# Edits to a nanobody against a TetR family regulator

The target was a TetR family transcriptional regulator C-terminal domain-containing protein from Bacillales.

Target sequence: MLSSQKTSLFRKRMLQILTSTIQKKLDMQGINQGMDKELITQYTASAFVGIVEWWILNNMLHSPQLMAEQAWKLFERNNICC

Starting nanobody, numbered sequentially along the chain: QVQLVESGGGSAQPGGSLRLSCAVSGSSSVVLYMGWFRQAPGKQRELVARIIIFPGLTNYADSVKGRFTISRDNGWNTVYLQSNSLKPEDSAVYYCNVFIYNADDEEDYEYWGQGTQVTVSS

Backbone model:
Amino acid sequence: MLSSQKTSLFRKRMLQILTSTIQKKLDMQGINQGMDKELITQYTASAFVGIVEWWILNNMLHSPQLMAEQAWKLFERNNICC
Amino acid sequence: QVQLVESGGGSAQPGGSLRLSCAVSGSSSVVLYMGWFRQAPGKQRELVARIIIFPGLTNYADSVKGRFTISRDNGWNTVYLQSNSLKPEDSAVYYCNVFIYNADDEEDYEYWGQGTQVTVSS
Repeated sequence: MLSSQKTSLFRKRMLQILTSTIQKKLDMQGINQGMDKELITQYTASAFVGIVEWWILNNMLHSPQLMAEQAWKLFERNNICC
Repeated sequence: QVQLVESGGGSAQPGGSLRLSCAVSGSSSVVLYMGWFRQAPGKQRELVARIIIFPGLTNYADSVKGRFTISRDNGWNTVYLQSNSLKPEDSAVYYCNVFIYNADDEEDYEYWGQGTQVTVSS
């Protein structure tokens, strides 16, 4: 049973950092054209935090290199770079 | 027990370079992000650069974009701040900041380094 305190603190910290970083790097052209910037930001940040949380809670069974490579590709699909 | 080792500070001439380093040791923890903050006398501590270790996403203060580069080693335990084209305005105490998750006790922790002085002569 996950502690609400542990999940909330980790999620809050990571979401704050990710949303601010994604907003600075998000390109609203191409596949994001016509989308709400805030919605894309929250969607992307929440999905990433969920993936990292899942990975950590499952004893990091996938290598850090594989996880980083796949996560980077997901960011690129949303025109988040640099 | 987590230990931070900062190095690379000191004095530089305008236009010069310094490379700051921060290494995390003594833990089986997952480092989530590392970065550098700085504080000049009479000013608030401000973010300089941060890297989200996984997947390597970086963020820079506007004042250092194009001049400073944050990077990590292959082991993800050390980050570097390559500080080029230094200006007197970059003079400050630079602090390493690390956020980790310890899987053994399912807790997260934030650590700050002791600080290292960077001085760029006018």

Nothing was measured in an assay; all structures and effects on binding are a model's predictions.

## Step 1: E107D

E107D shortened a CDR3 glutamate that rested against the target's Lys6. Per the model, the edit probably left affinity about the same. Asp107 formed a salt bridge with Lys6, but this brought no evident benefit, and the starting design remained the incumbent.

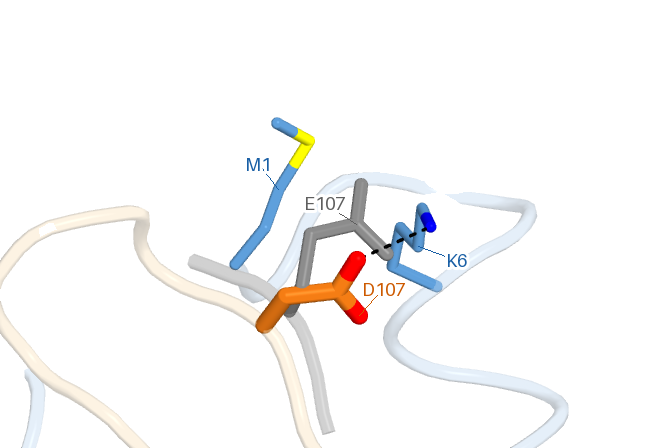
E107D near target Met1 and Lys6, with the old side chain gray, the new one orange and target residues blue. The close-ups each come from a single predicted structure, whose polar contacts are dashed; the text follows the consensus of the predictions, so the two can differ.

## Step 2: D108A

D108A removed a CDR3 carboxylate that touched target Leu9 and hydrogen-bonded to the backbone of Phe10. With this edit introduced, binding was predicted to improve, and the variant became the incumbent. Ala108 lay against Phe10, while the binder's Tyr33 gained contact with Arg13 and its Phe54 with Pro64. A methyl group may have suited this hydrophobic spot better than a charge, even at the price of a hydrogen bond.

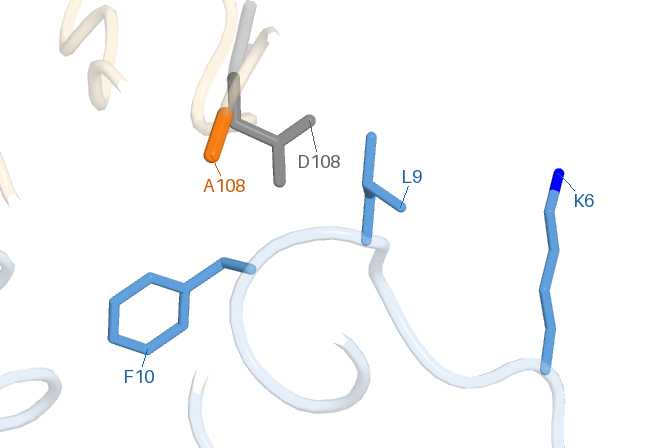
D108A with target Lys6, Leu9 and Phe10.

## Step 3: N59G and F99H

N59G removed a CDR2 side chain that hydrogen-bonded to target Lys24, and F99H replaced a CDR3 ring nestled among target Leu9, Phe10, Arg13 and Met14. The thing to know about the pair is that it greatly weakened the predicted interaction. The model could not place the variant reliably, and the incumbent stayed. The lost hydrogen bond, a more polar ring in largely nonpolar surroundings, or both could have been responsible.

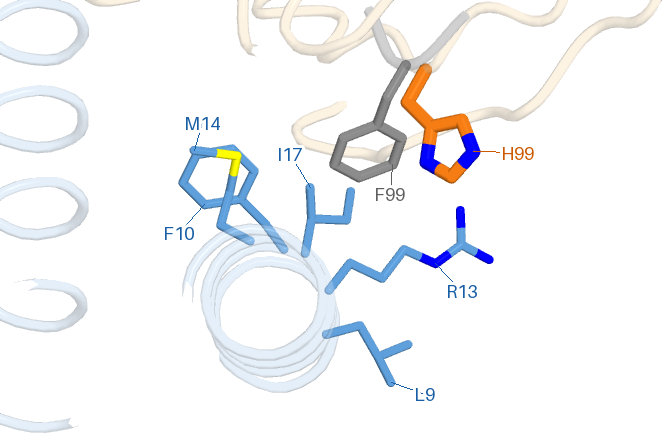
F99H with target Leu9, Phe10, Arg13, Met14 and Ile17.

## Step 4: L32W

L32W enlarged a CDR1 leucine that sat against target Phe10 and Met14. Per the model, it probably lowered affinity sharply, so it was dropped. No dependable binding arrangement emerged. The indole was plausibly too bulky for the space that leucine filled.

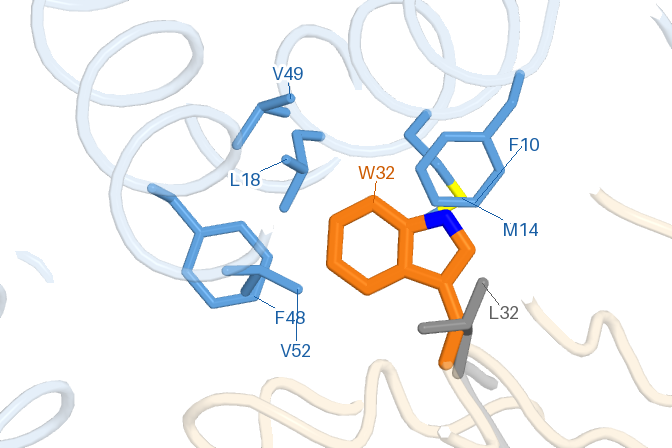
L32W among target Phe10, Met14, Leu18, Phe48, Val49 and Val52.

## Step 5: E107D

E107D was tried again, now beside Ala108, in a design where Glu107 had no persistent target contact. With the edit in this background, binding was expected to improve, and the variant became the incumbent.

Asp107 touched target Ser8 and Leu9 and hydrogen-bonded to the backbone of Leu9 and Phe10. The binder's Tyr109 also reached Leu9, although its Trp76 lost contacts and its Arg50 came near the like-charged target Arg13. Leu9 and Phe10 begin a helix, where exposed backbone NH groups suit a short carboxylate. In step 1 the neighboring Asp108 had probably competed for this site, which would explain why the same edit fared differently.

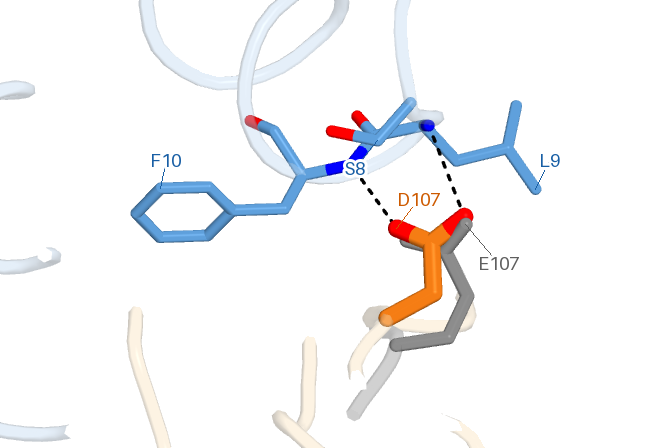
E107D with target Ser8, Leu9 and Phe10.

## Step 6: I52Y

I52Y put an aromatic ring in place of a CDR2 isoleucine lying against target Ile17, Leu18 and Thr21. The main finding was a large predicted weakening of the interaction, and the incumbent stood. Tyr52 kept those neighbors and added a hydrogen bond to Thr21, but the binder's Phe54 lost Pro64 and its Tyr109 lost Leu9. The larger ring may have shifted the nanobody enough to outweigh the new bond.

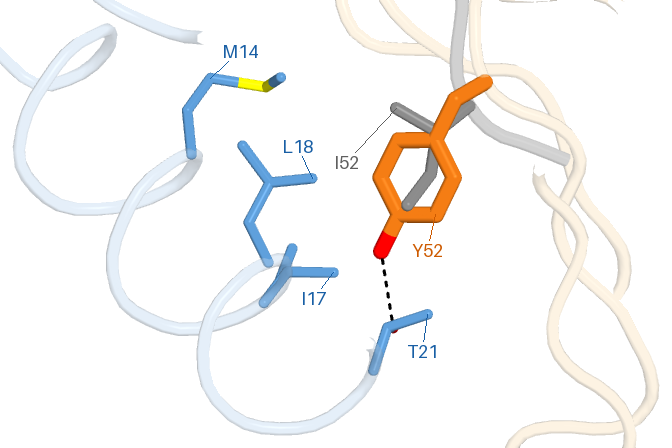
I52Y with target Met14, Ile17, Leu18 and Thr21.

## Step 7: L57Q

L57Q made a CDR2 side chain polar where it touched target Thr21, Lys25 and Phe75. Per the model, it probably lowered affinity, and it was not kept. Gln57 stayed against Thr21 and hydrogen-bonded to Lys25 but gave up Phe75, while the binder's Ile52 lost Leu18. New contacts from binder residues 53 and 54 did not compensate, suggesting that nonpolar contact here was worth more than a hydrogen bond.

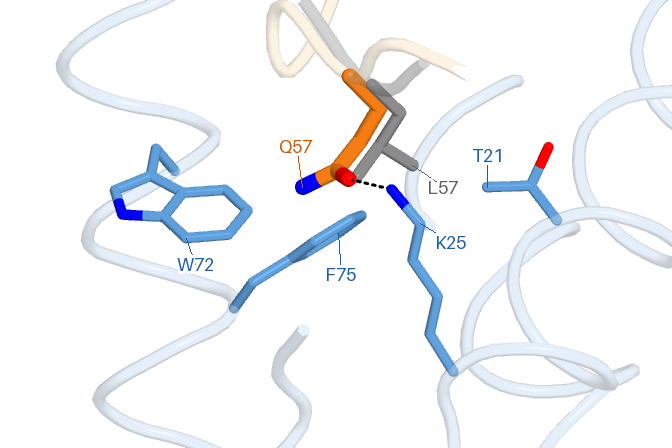
L57Q with target Thr21, Lys25, Trp72 and Phe75.

## Step 8: V31P and I53M

V31P changed a CDR1 residue with no lasting target contact, and I53M changed a CDR2 residue that only grazed target Phe48. With both introduced, binding was predicted to improve, and the pair entered the incumbent.

Neither new side chain held a contact with the target. However, the binder's Phe54 gained Ile51, Val52 and Ala71, it and Val30 left Trp55, and Arg50 moved away from target Arg13. The edits may have reshaped the loops and seated Phe54 better, though neither could be credited individually.

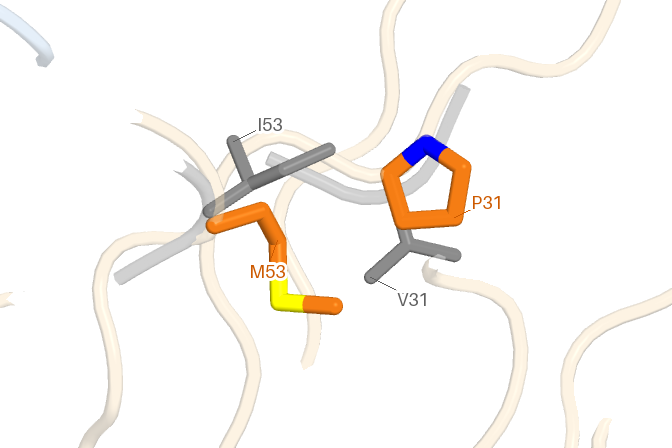
V31P and I53M, with no target residue close enough to be drawn.

## Step 9: Y101L and D107Q

Both edits fell in CDR3: Y101L replaced a ring touching target Phe10 and Ile56, and D107Q replaced the aspartate bonded to the backbone of Leu9 and Phe10. The thing to know about this combination is that it weakened the modelled interaction, leaving the incumbent in place.

Leu101 kept the tyrosine's partners and added target Glu53 and Leu57, but Gln107 held no contact. The binder's Phe54 also moved from Ile51, Val52 and Ala71 toward Trp55 and Pro64. Losing the backbone bonds was a plausible cause, but the edits were not separated.

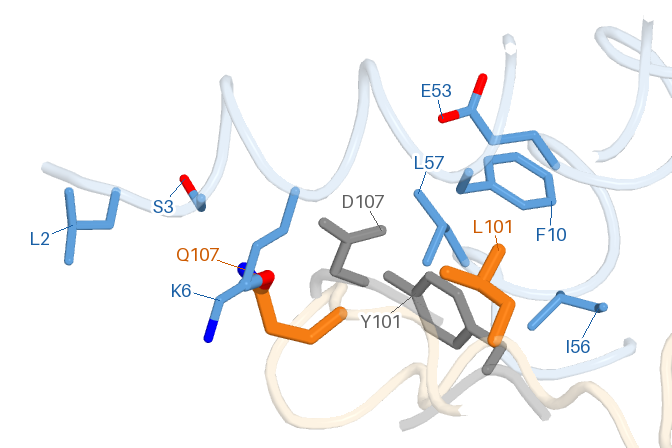
Y101L and D107Q near target residues including Lys6, Phe10, Glu53, Ile56 and Leu57.

## Step 10: D107P

D107P changed only the binder aspartate that gripped the start of the target helix at Leu9 and Phe10. Per the model, it probably cut affinity severely, and it was discarded. The variant had no trustworthy placement on the target. Proline cannot supply the carboxylate's hydrogen bonds, and its ring may also have distorted CDR3.

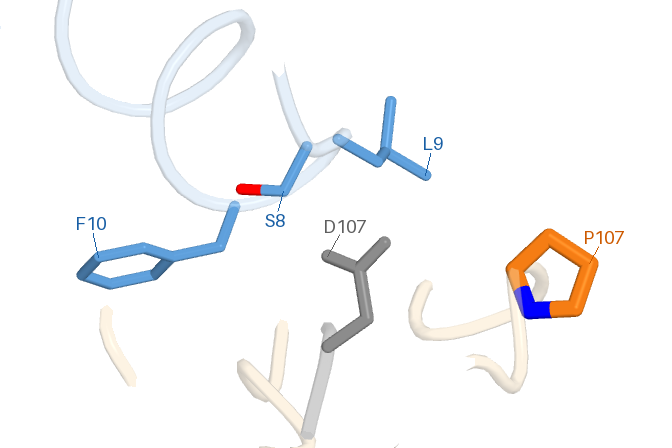
D107P laid onto the earlier design's pose, with target Ser8, Leu9 and Phe10.

## Step 11: E110T

E110T removed the CDR3 glutamate that formed a salt bridge with target Arg13. With threonine there, binding was expected to weaken, so the incumbent kept Glu110. Thr110 only brushed Arg13. Despite scattered gains elsewhere, the binder's Tyr33 lost Arg13 and its Phe99 lost Leu9 and Phe10. The salt bridge probably helped hold the surrounding residues in position as well as pairing charges.

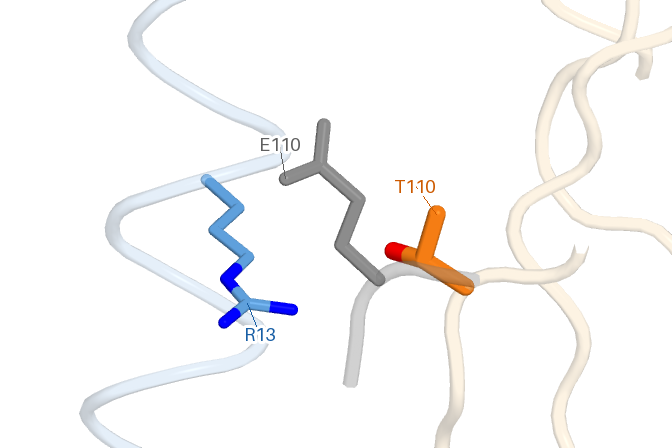
E110T with target Arg13.

## Step 12: L32F

L32F offered an aromatic ring, smaller than the tryptophan of step 4, in place of the binder leucine against target Phe10 and Met14. The main result was a much weaker predicted interaction, and the edit was dropped.

Phe32 kept both partners and reached target Val52. Some other contacts appeared, but the binder's Tyr33 lost Arg13, Phe99 lost Leu9 and Asp107 lost Ser8. Together with step 4, this suggested that an aromatic ring here crowded the interface.

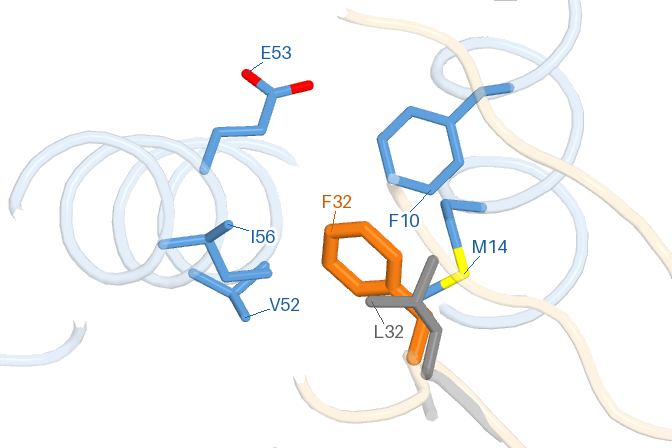
L32F among target Phe10, Met14, Val52, Glu53 and Ile56.

## Step 13: T58W and D107I

T58W enlarged a CDR2 residue whose backbone hydrogen-bonded to target Lys25, and D107I replaced the aspartate bonded to target Leu9 and Phe10 with a hydrocarbon. Per the model, the pair probably lowered affinity greatly, and neither edit was kept.

Trp58 made only glancing contact with Lys25 and Cys82, Ile107 made no stable contact, and the binder's Phe99 lost Leu9. Hydrogen bonds had gone at separate parts of the interface, so the cost could not be assigned to one edit.

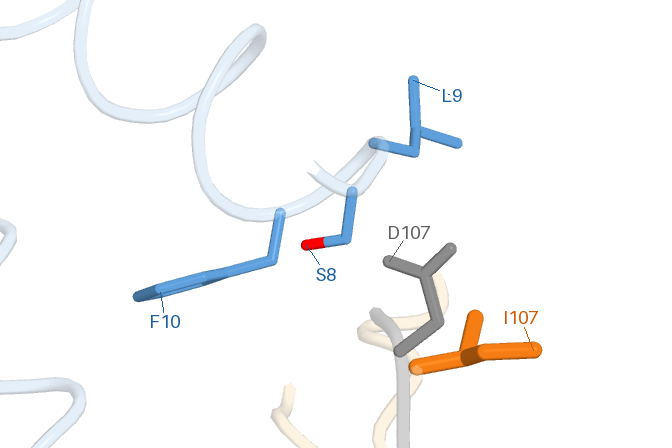
D107I with target Ser8, Leu9 and Phe10.

## Step 14: Y33F

Y33F removed only the hydroxyl from a CDR1 tyrosine that hydrogen-bonded to target Arg13 and lay against Arg13, Met14 and Ile17. With this edit introduced, binding was predicted to weaken greatly, and the incumbent held.

Phe33 kept Met14 and Ile17 but lost Arg13, which now lay near the binder's like-charged Arg50. The binder's Phe99 lost Leu9 and Met14, and Asp107 lost its bond to Leu9. The hydroxyl appeared to hold Arg13 in place and, through it, to support the neighboring contacts.

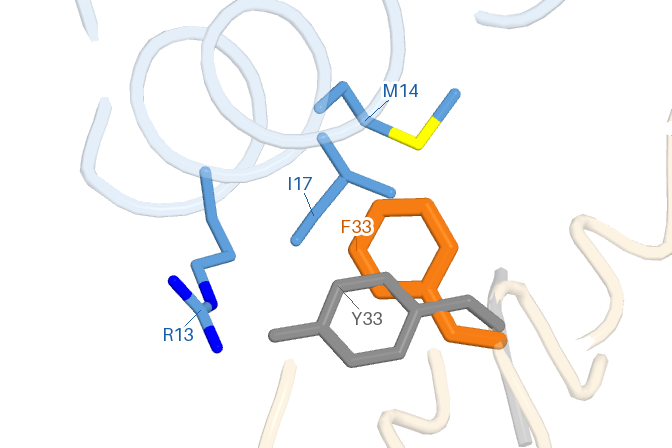
Y33F with target Arg13, Met14 and Ile17.

## Step 15: Y33E and Y101L

Y33E put an acid in place of the binder tyrosine touching target Arg13, Met14 and Ile17, while Y101L replaced the one touching Phe10 and Ile56. The thing to know about these edits is that together they greatly weakened the computed interaction, so the incumbent was unchanged.

Glu33 formed a salt bridge with Arg13 and kept Ile17 but lost Met14. Leu101 retained only Ile56, and the binder's Phe99 lost Leu9 and Phe10. The new charge pair apparently could not make up for the lost nonpolar contacts, though each edit's share remained unknown.

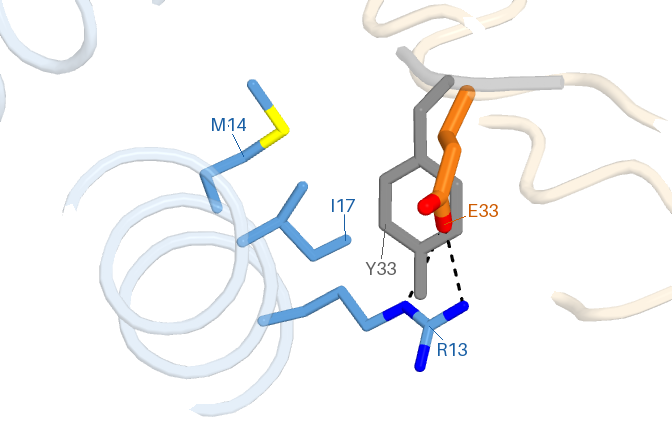
Y33E with target Arg13, Met14 and Ile17.

## Step 16: Y33D

Y33D placed an acid, with no accompanying edit, where the binder's tyrosine met target Arg13, Met14 and Ile17. Per the model, it probably lowered affinity by a wide margin, and it was set aside.

Asp33 formed a salt bridge with Arg13 and touched Ile17, but both it and the binder's Phe99 were left without Met14, and Asp107 lost Leu9. The variants at position 33 suggested that the site needed ring and hydroxyl together, since neither a bare ring nor an acid substituted for tyrosine.

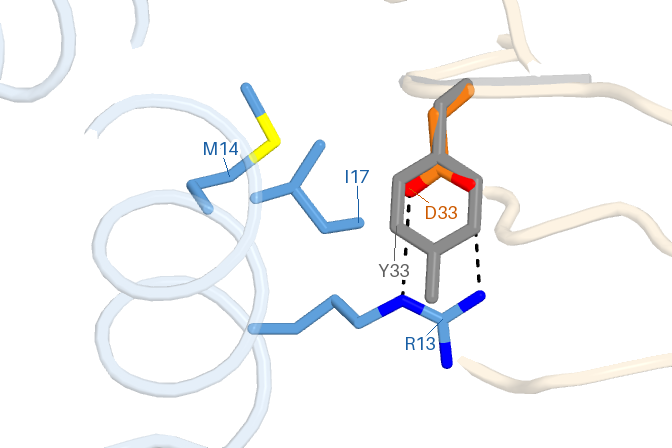
Y33D with target Arg13, Met14 and Ile17.

## Step 17: L57P and F99P

L57P replaced the CDR2 leucine against target Thr21, Lys25 and Phe75, and F99P replaced the CDR3 ring among target Leu9, Phe10, Arg13 and Met14. With both prolines introduced, binding was expected to weaken severely, and the incumbent remained. The model settled on no reliable complex. Either proline could have removed hydrophobic contact or disturbed the backbone.

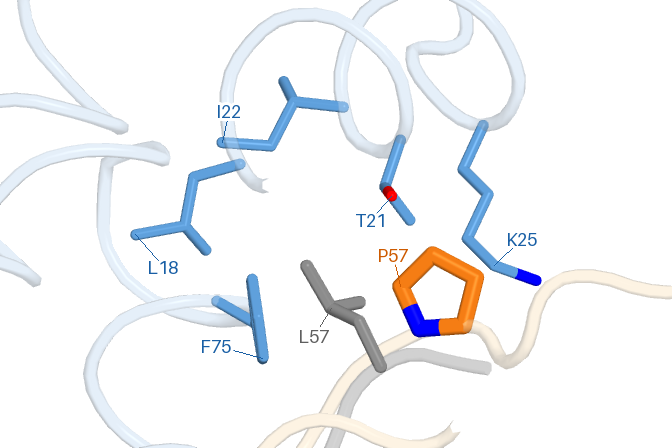
L57P laid onto the earlier design's pose, with target Leu18, Thr21, Ile22, Lys25 and Phe75.

## Step 18: A108D

A108D restored the original aspartate where the binder's alanine touched target Phe10. The upshot was a weaker predicted interaction, so Ala108 stayed. Asp108 found no consistent partner, the binder's Asp107 lost Ser8 and its bond to Leu9, and Phe99 lost Leu9. This fitted steps 1, 2 and 5: an acid at 108 seemed to interfere with the one at 107.

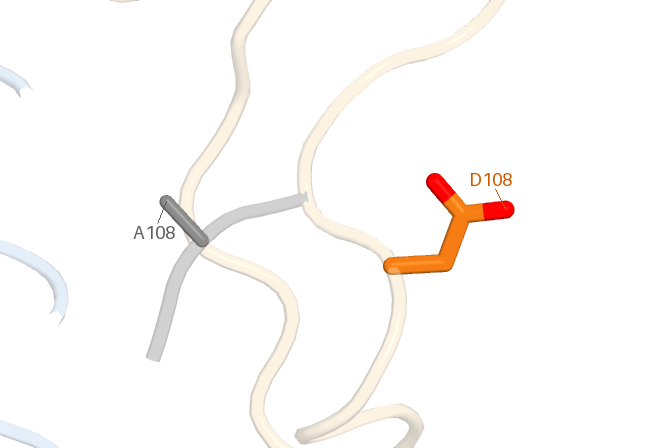
A108D with the old binder laid onto the new pose and no target residue close enough to be drawn.

## Step 19: A103M

A103M lengthened a CDR3 alanine that had no regular contact with the target. Per the model, it probably boosted affinity, and the variant became the incumbent. Met103 reached target Ile56, which the binder's Val30 and Tyr101 also touched. The flexible, nonpolar side chain likely extended this hydrophobic patch without displacing its neighbors.

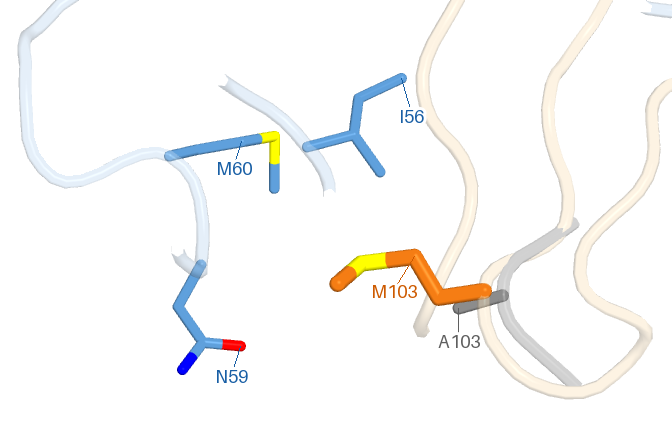
A103M with target Ile56, Asn59 and Met60.

## The best design and what the target wants

The best design carried V31P, I53M, A103M, E107D and D108A. It was predicted to bind far better than the starting nanobody, and the model was confident in its interface.

Final sequence: QVQLVESGGGSAQPGGSLRLSCAVSGSSSVPLYMGWFRQAPGKQRELVARIIMFPGLTNYADSVKGRFTISRDNGWNTVYLQSNSLKPEDSAVYYCNVFIYNMDDEDAYEYWGQGTQVTVSS

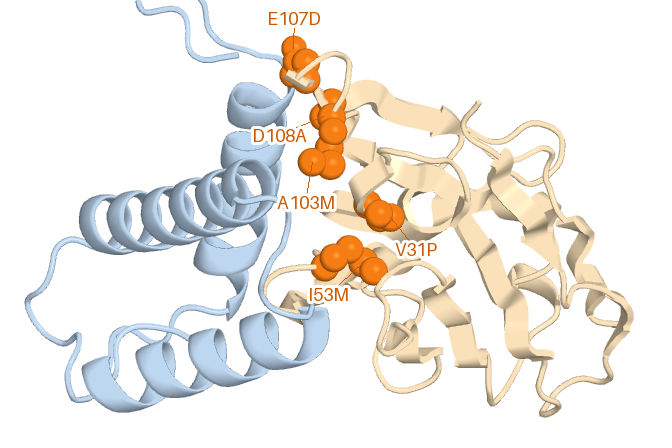
The final complex, with the target pale blue, the binder pale orange and side chains that differ from the start as orange spheres.

Around the target helix running from Leu9 to Ile17, the predictions favored a specific set of binder side chains. These were Asp107 for the exposed backbone of Leu9 and Phe10, a small uncharged Ala108 beside it, and both Tyr33 and Glu110 to hold Arg13. Phe99 lay in the middle of this cluster. It was never changed alone, but it lost contacts in many of the designs predicted to be weaker.

On the hydrophobic surfaces, the predictions favored aliphatic side chains: Leu32 against target Phe10 and Met14, Ile52 against Ile17, Leu18 and Thr21, Leu57 near Thr21 and Lys25, and Met103 against Ile56. The binder's Phe54 and Pro55, never edited, covered the patch around target Phe48, while its Thr58 backbone and Asn59 bonded to Lys25 and Lys24. Pro31 and Met53 were favored as a pair, apparently for an indirect effect.

The predictions argued against aromatic rings at binder positions 32 and 52, glutamine at 57, an acid at 108, and giving up Tyr33, Asp107 or Glu110. A new hydrogen bond or salt bridge did not pay off in the model when it came at the expense of existing nonpolar contacts.